The target is the Restriction endonuclease type IV Mrr domain-containing protein from unclassified Acidobacteriota.

Target sequence: MRPVREQLEHDRVIRLLQIRLKRRHDVVINIGDSQTVPVRIGPVQIFPDLVLTSSDRGHKLMGTVEVETAESVNHLEAMAQWAHLGRARAPFHLYVPAGSVDIARRLAAENGVNVAEIWSFHTIGDQTRFTLVHRAPVPEPRRAAAARRAAEPKTARAAAARRTKPAARKTIARPARAAAKKSAPRTQKGK

Starting minibinder: DARAFLRWFRRKQRLLALLLHQIRREARSREPDRPWLARQRRTFRIHARRAARSYREFRRERRAQ

Co-folded model of the target and the binder:
């Protein structure tokens, strides 16, 4: 349907979750025109829809939350965002529409996403209900260490490979045409 | 409303930028996983085209008003 309707539903559910989750955590949301609280995972910086922190002065990261709509439960979200959030030290929580649960579980498995909890939601009238549909076992230190080693990202493997080779390579890949500038979106380019 | 569309569009742009960063890092690696790259490049094209189409429709509707 229209992107506007998708975005309004997404933001509405985030606000409902903020109220719900404030009972146990300090909650910061990353909606509207500003992105305020990032989470860094290696070289990548992500702004989860909700960031859960401890209520003490340390503001310890306690969890991350992503909210999807039916249109956003897709491979792009799983690859670009869920997989990285699952590698953070804090638990990753995923909220999806009730009709999207099976798709979300499949995408998480296919992309090696370490998701701590999956919740479904659906709305009848003005009431939205949240249901826990999956909870991962609490990792133990030895299991967490083994899983982290086995799930090493390809980018870390590539970095390790670079360190084993001296700078004596005669042909380096073409210059990065992405000079990594935050520019206008490509879709604004006329012609 | 126009603000909601722009929030949606910026979210899609950020996701595409994250994916592109990953594609470029893998492509520069010593032993790139080519099947993985092909899948991610396809994913990038599909979603980039969808976002661009939505943006053109948004601009057309704003001009008509």

All the complexes here are computed models, and all binding outcomes are predictions drawn from them rather than measurements.

## L18T

L18, on the binder's first helix, rests against target I46 and A80. The L18T mutant should bind more avidly than the starting design, and it becomes the working design. Threonine keeps only A80, while binder W8 leaves target E6 and binder K12 switches a salt bridge from target E6 to E71. The smaller side chain may let the helix settle more favorably.

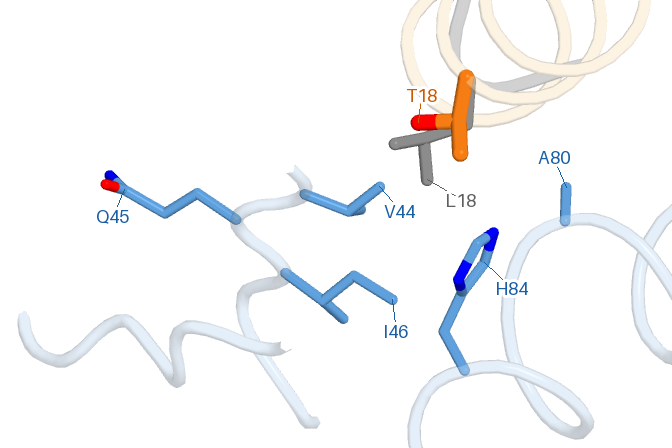
L18T near target I46, A80 and H84, with the old side chain gray, the new one orange and target residues blue. Each close-up shows one of several predicted models, with close polar atoms joined by dashes; the text follows the consensus of the predictions, so the two can differ.

## R14F and F58L

Binder R14 touches target Q35, and binder F58 touches target M1. This variant is predicted to bind more weakly than the working design. The binder shifts, with F14 meeting target Q188 and L58 still on M1. Either substitution could be responsible.

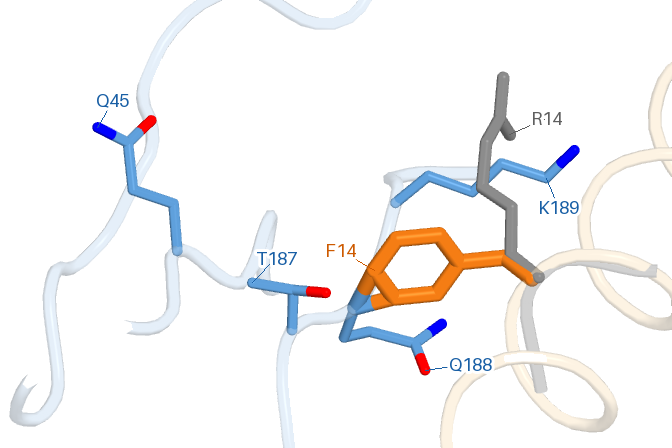
R14F near target Q45 and Q188, with the old binder overlaid on the new pose.

## R10K and L15Y

Binder R10 forms a salt bridge with target D33, while binder L15 nestles among target L76, E77, A80 and Q81. Introducing R10K and L15Y is expected to lower binding sharply. No reliable placement emerges, so there are no new contacts to interpret. Tyrosine may crowd the site, though R10K could also contribute.

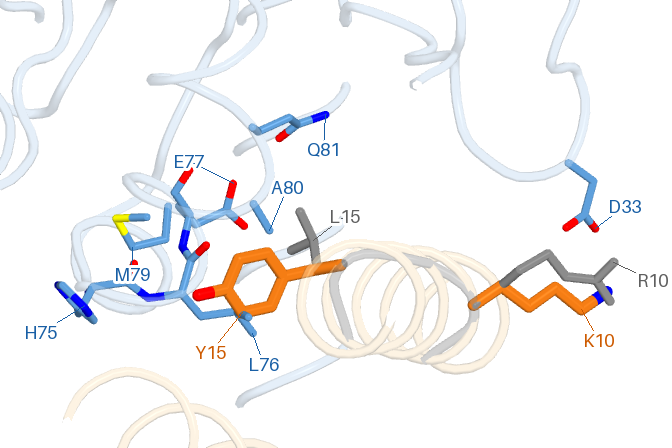
L15Y and R10K overlaid on the earlier pose, near target D33, L76, E77, A80 and Q81.

## R30A

Binder R30 sits in a loop without lasting target contact. With R30A, predicted binding stays about where it was. Alanine makes no stable contact either, which probably explains the indifference. The working design keeps R30.

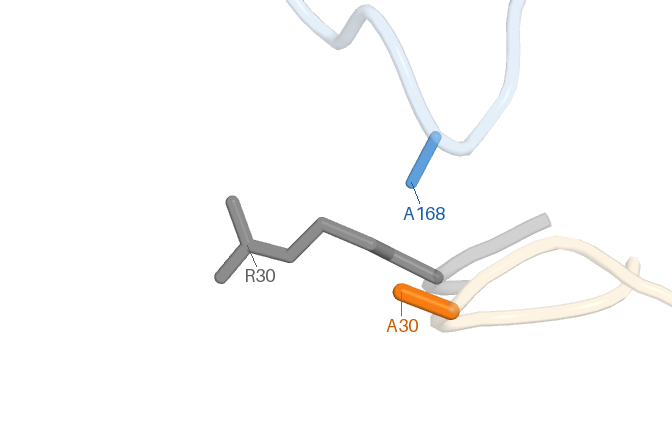
R30A shown with target A168.

## A4V and R11W

Binder A4 touches target L8; binder R11 lies against target H10 and pairs with E77. The A4V/R11W mutant should bind far less avidly than the working design. In a shifted pose, the valine adds target V4 and Q7, while the tryptophan meets the target's tail, Q188 to K191. Losing arginine's charge is a plausible cost, although added bulk at position 4 may matter too.

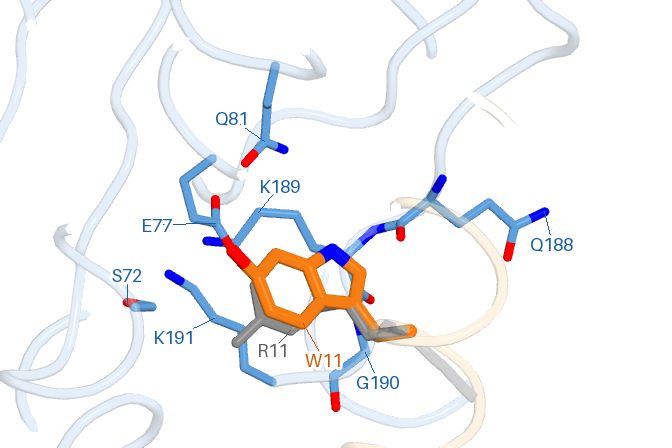
R11W with target E77, Q81 and Q188 to K191.

## A4W and W8Y

Near binder A4's contact with target L8, binder W8 rests on target P3 and Q7, with a backbone hydrogen bond to Q7. This variant is modeled to bind much more weakly. The binder moves: W4 meets target V4, and Y8 only grazes target E71. Enlarging one side chain while shrinking the other seems to unseat this end of the helix.

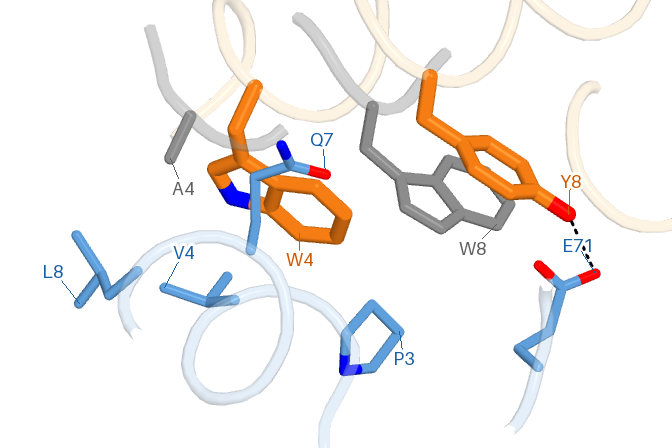
W8Y and A4W among target P3, V4, Q7, L8 and E71.

## L16N

Binder L16 makes a hydrophobic contact with target L76. Introducing L16N is predicted to lower binding. Asparagine scarcely reaches L76, and binder K12 loses its bridge to target E71. A polar amide is probably a poor partner for the target's leucine.

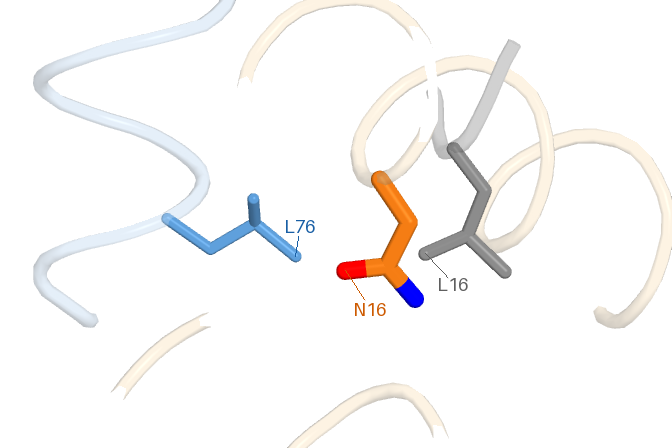
L16N beside target L76.

## L16Y

The same binder leucine, against target L76, now becomes tyrosine. When it comes to L16Y, predicted binding gets worse. The ring maintains the L76 contact, but binder R11 and K12 both lose their bridges to target E77. Accommodating it may disturb the neighboring charge pairs.

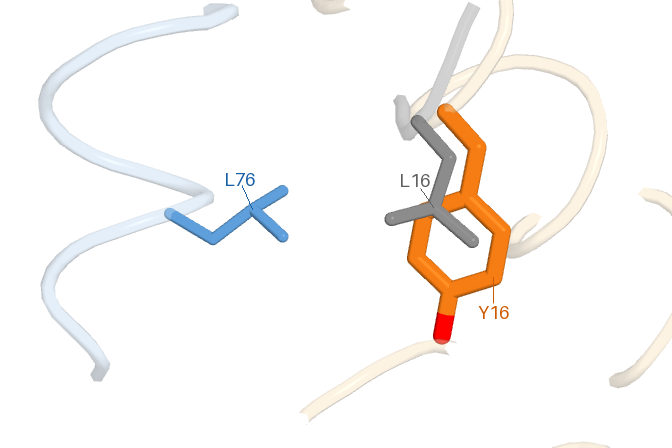
L16Y beside target L76.

## L16I

Isoleucine offers target L76 a partner as large and hydrophobic as binder L16, but branched nearer the backbone. The L16I mutant should bind less avidly than the working design. The pose shifts, L76 is only brushed, and binder K12 loses target E71. All three replacements cost K12 a salt bridge, suggesting that leucine's particular shape helps position the helix.

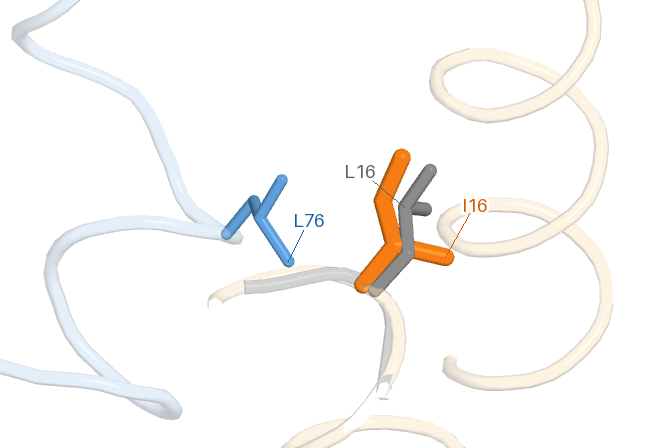
L16I beside target L76.

## K12V

Binder K12 forms salt bridges with target E71 and E77. The K12V variant is computed to bind far more weakly. Valine merely skims target L76, and the displaced binder loses F5's contact with target P3 and W8's backbone bond to target Q7. Because this substitution comes alone, it argues that lysine's charge and reach anchor the interface.

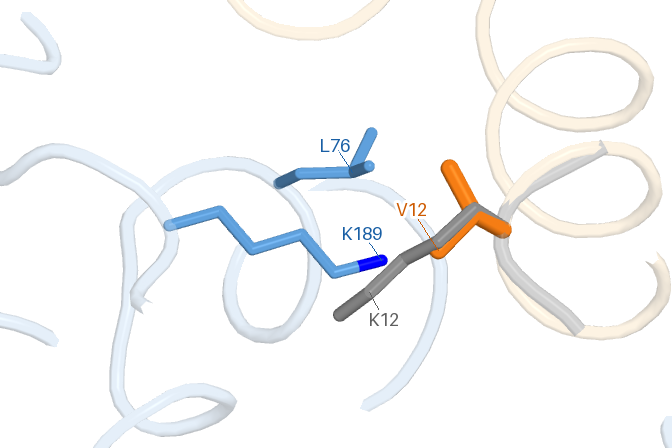
K12V with target L76 and K189.

## L15I

Binder L15 contacts target L76, E77, A80 and Q81. Introducing L15I is expected to leave binding essentially intact. Isoleucine retains L76 and Q81, which apparently suffices. The same exchange is thus tolerated at position 15 but costly at 16. The working design keeps L15.

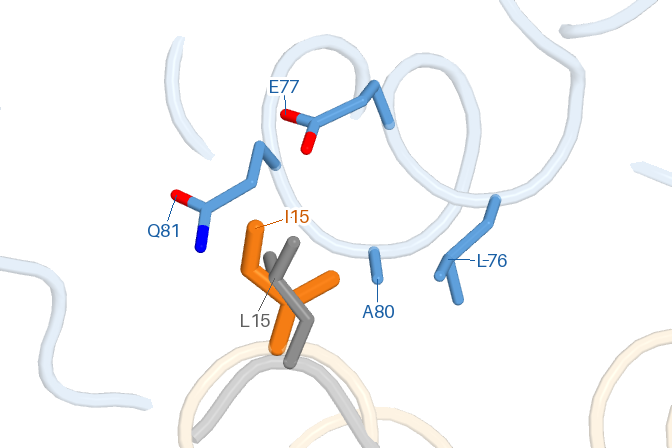
L15I among target L76, E77, A80 and Q81.

## R7Y and R25W

Binder R7 lies along target Q7, I31 and G32 and pairs with D11; binder R25 just brushes target P43. With R7Y and R25W, predicted binding gets much worse. In the altered pose, Y7 keeps Q7 and G32 but cannot form the salt bridge, and W25 finds no lasting partner. The lost bridge is the likelier cause, though it is not tested alone.

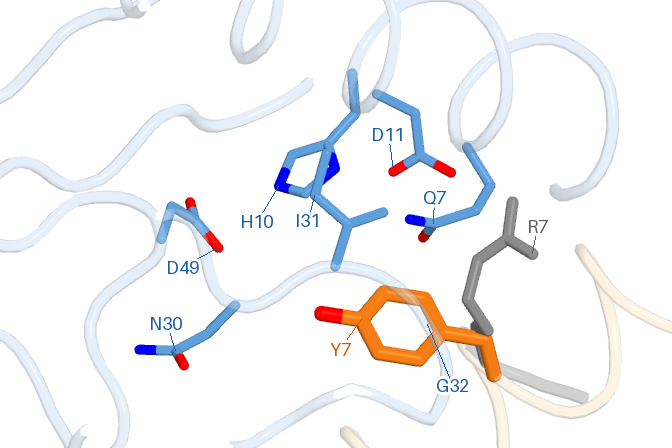
R7Y near target Q7, D11 and G32.

## A4E

Binder A4 presents only a methyl group to target L8. The A4E mutant should bind far less avidly than the working design. Glutamate touches target V4 and L8 but sits near the negatively charged D11, and binder W8 leaves target Q7 as the pose shifts. Repulsion probably contributes, and size may too, since every variant enlarging position 4 fares badly.

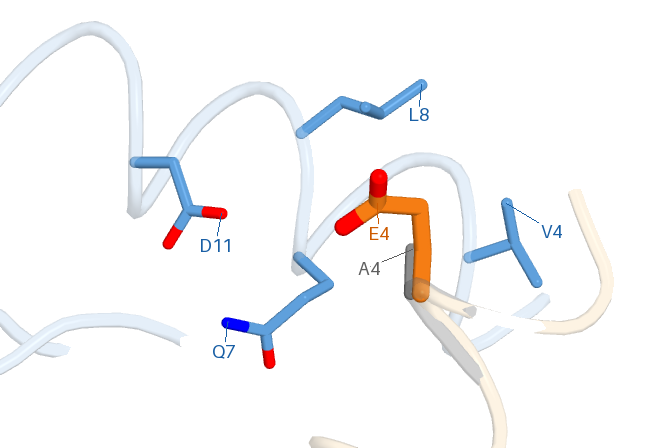
A4E near target V4, Q7, L8 and D11.

## T18L and T43Y

Binder T18 touches target A80, while T43, on the binder's second helix, touches target H75 and L76. This variant is predicted to bind much more weakly. The restored leucine spreads over target V44, I46, A80 and H84, and the tyrosine keeps only H75. Meanwhile binder A4, F5 and R7 lose target L8, P3 and Q7, respectively. Local gains seem to come at the expense of the overall fit.

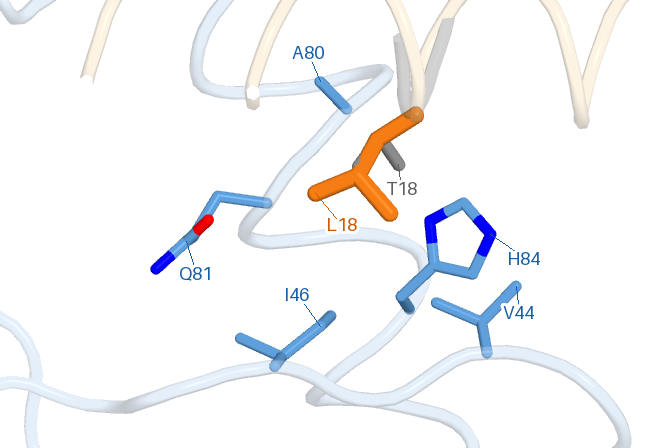
T18L among target V44, I46, A80 and H84.

## R14Y

Binder R14 leans on target Q35. Introducing R14Y is expected to lower binding. Tyrosine hydrogen bonds to the backbone of target Q45, and the shifted binder gains bridges from R11 to target E66 and E68. These added contacts do not explain the decline.

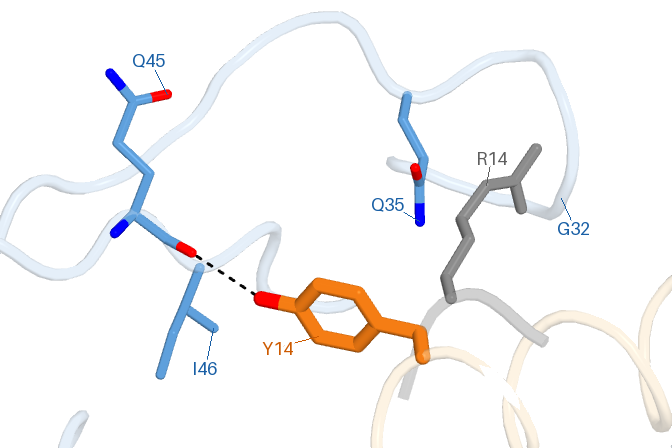
R14Y near target Q35 and Q45.

## F5V and F58Y

Binder F5 covers target M1 and P3, and binder F58 also meets M1. With F5V and F58Y, modeled binding gets far worse. The tyrosine stays on M1, but the valine moves to target V4, and nearby binder contacts with target Q7 and L8 are lost. The ring at position 5 may brace this region, although both variants altering F58 also do worse.

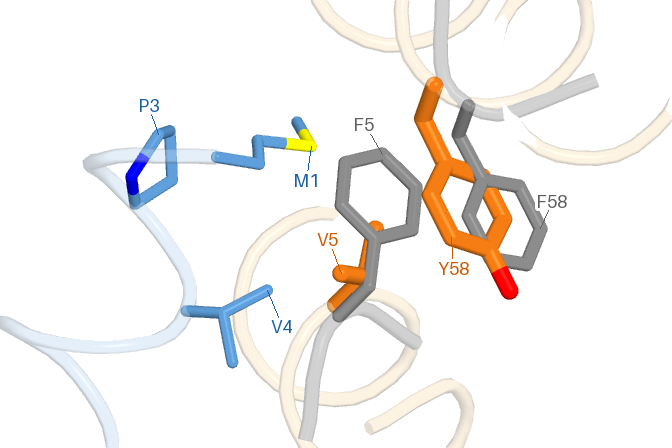
F5V and F58Y near target M1, P3 and V4.

## T43V and S54Y

Binder T43 sits against target H75 and L76, while binder S54 hardly reaches target M1 and P3. The T43V/S54Y mutant should bind more avidly than the working design, and both substitutions are kept. Valine adds target M79, and tyrosine rests on P3. As the pose adjusts, binder W8 gains a hydrogen bond to target E71, and M79 trades binder W36 for binder L19. Better coverage of nonpolar surface is a likely reason, but neither substitution can be credited alone.

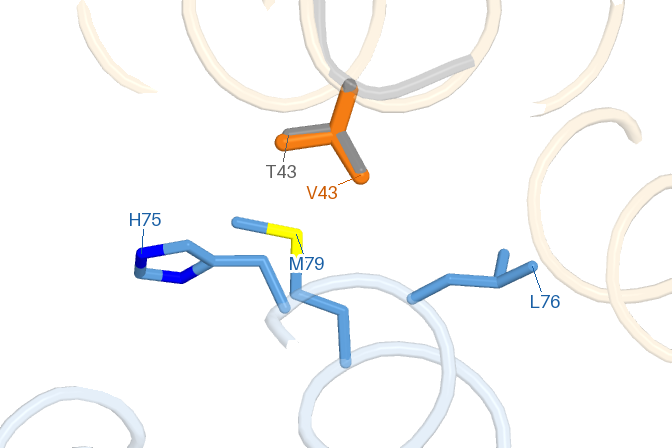
T43V beside target H75, L76 and M79.

## The resulting design

The best design carries L18T, T43V and S54Y and is predicted to bind far better than the start, with a confidently modeled interface.

Final sequence: DARAFLRWFRRKQRLLATLLHQIRREARSREPDRPWLARQRRVFRIHARRAARYYREFRRERRAQ

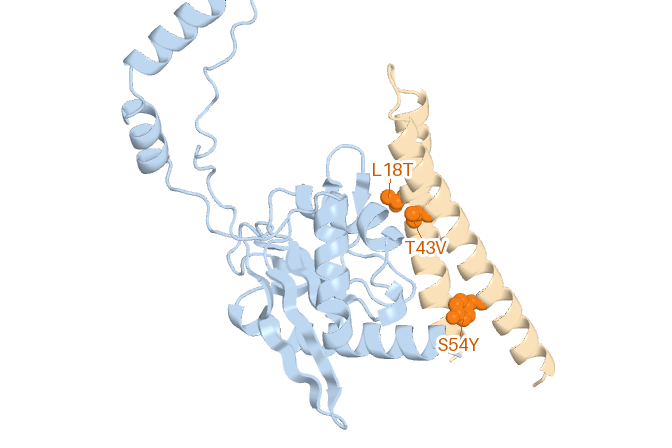
The final complex, with the target pale blue, the binder pale orange and side chains that differ from the start as orange spheres.

The predictions favor a first helix that offers long, positive side chains to the target's acids: binder R7 to target D11, R10 to D33, R11 to E68 and E77, and K12 to E71 and E77. The evidence is most direct for K12, as the others change only alongside a second substitution.

Around target L76, M79 and A80, they favor aliphatic binder residues: leucine at 16, leucine or isoleucine at 15 and, on paired evidence, valine at 43, with a compact threonine at 18. Near the target's N-terminus, they favor a small alanine at binder position 4 and, again from paired substitutions, the aromatic F5, W8, Y54 and F58.

The changes to avoid in the binder are removing the first helix's interface positive charges, including R14, placing an acid near target D11, enlarging position 4 and reshaping L16. Extra contacts alone are a poor guide, since several variants gain them while predicted binding falls.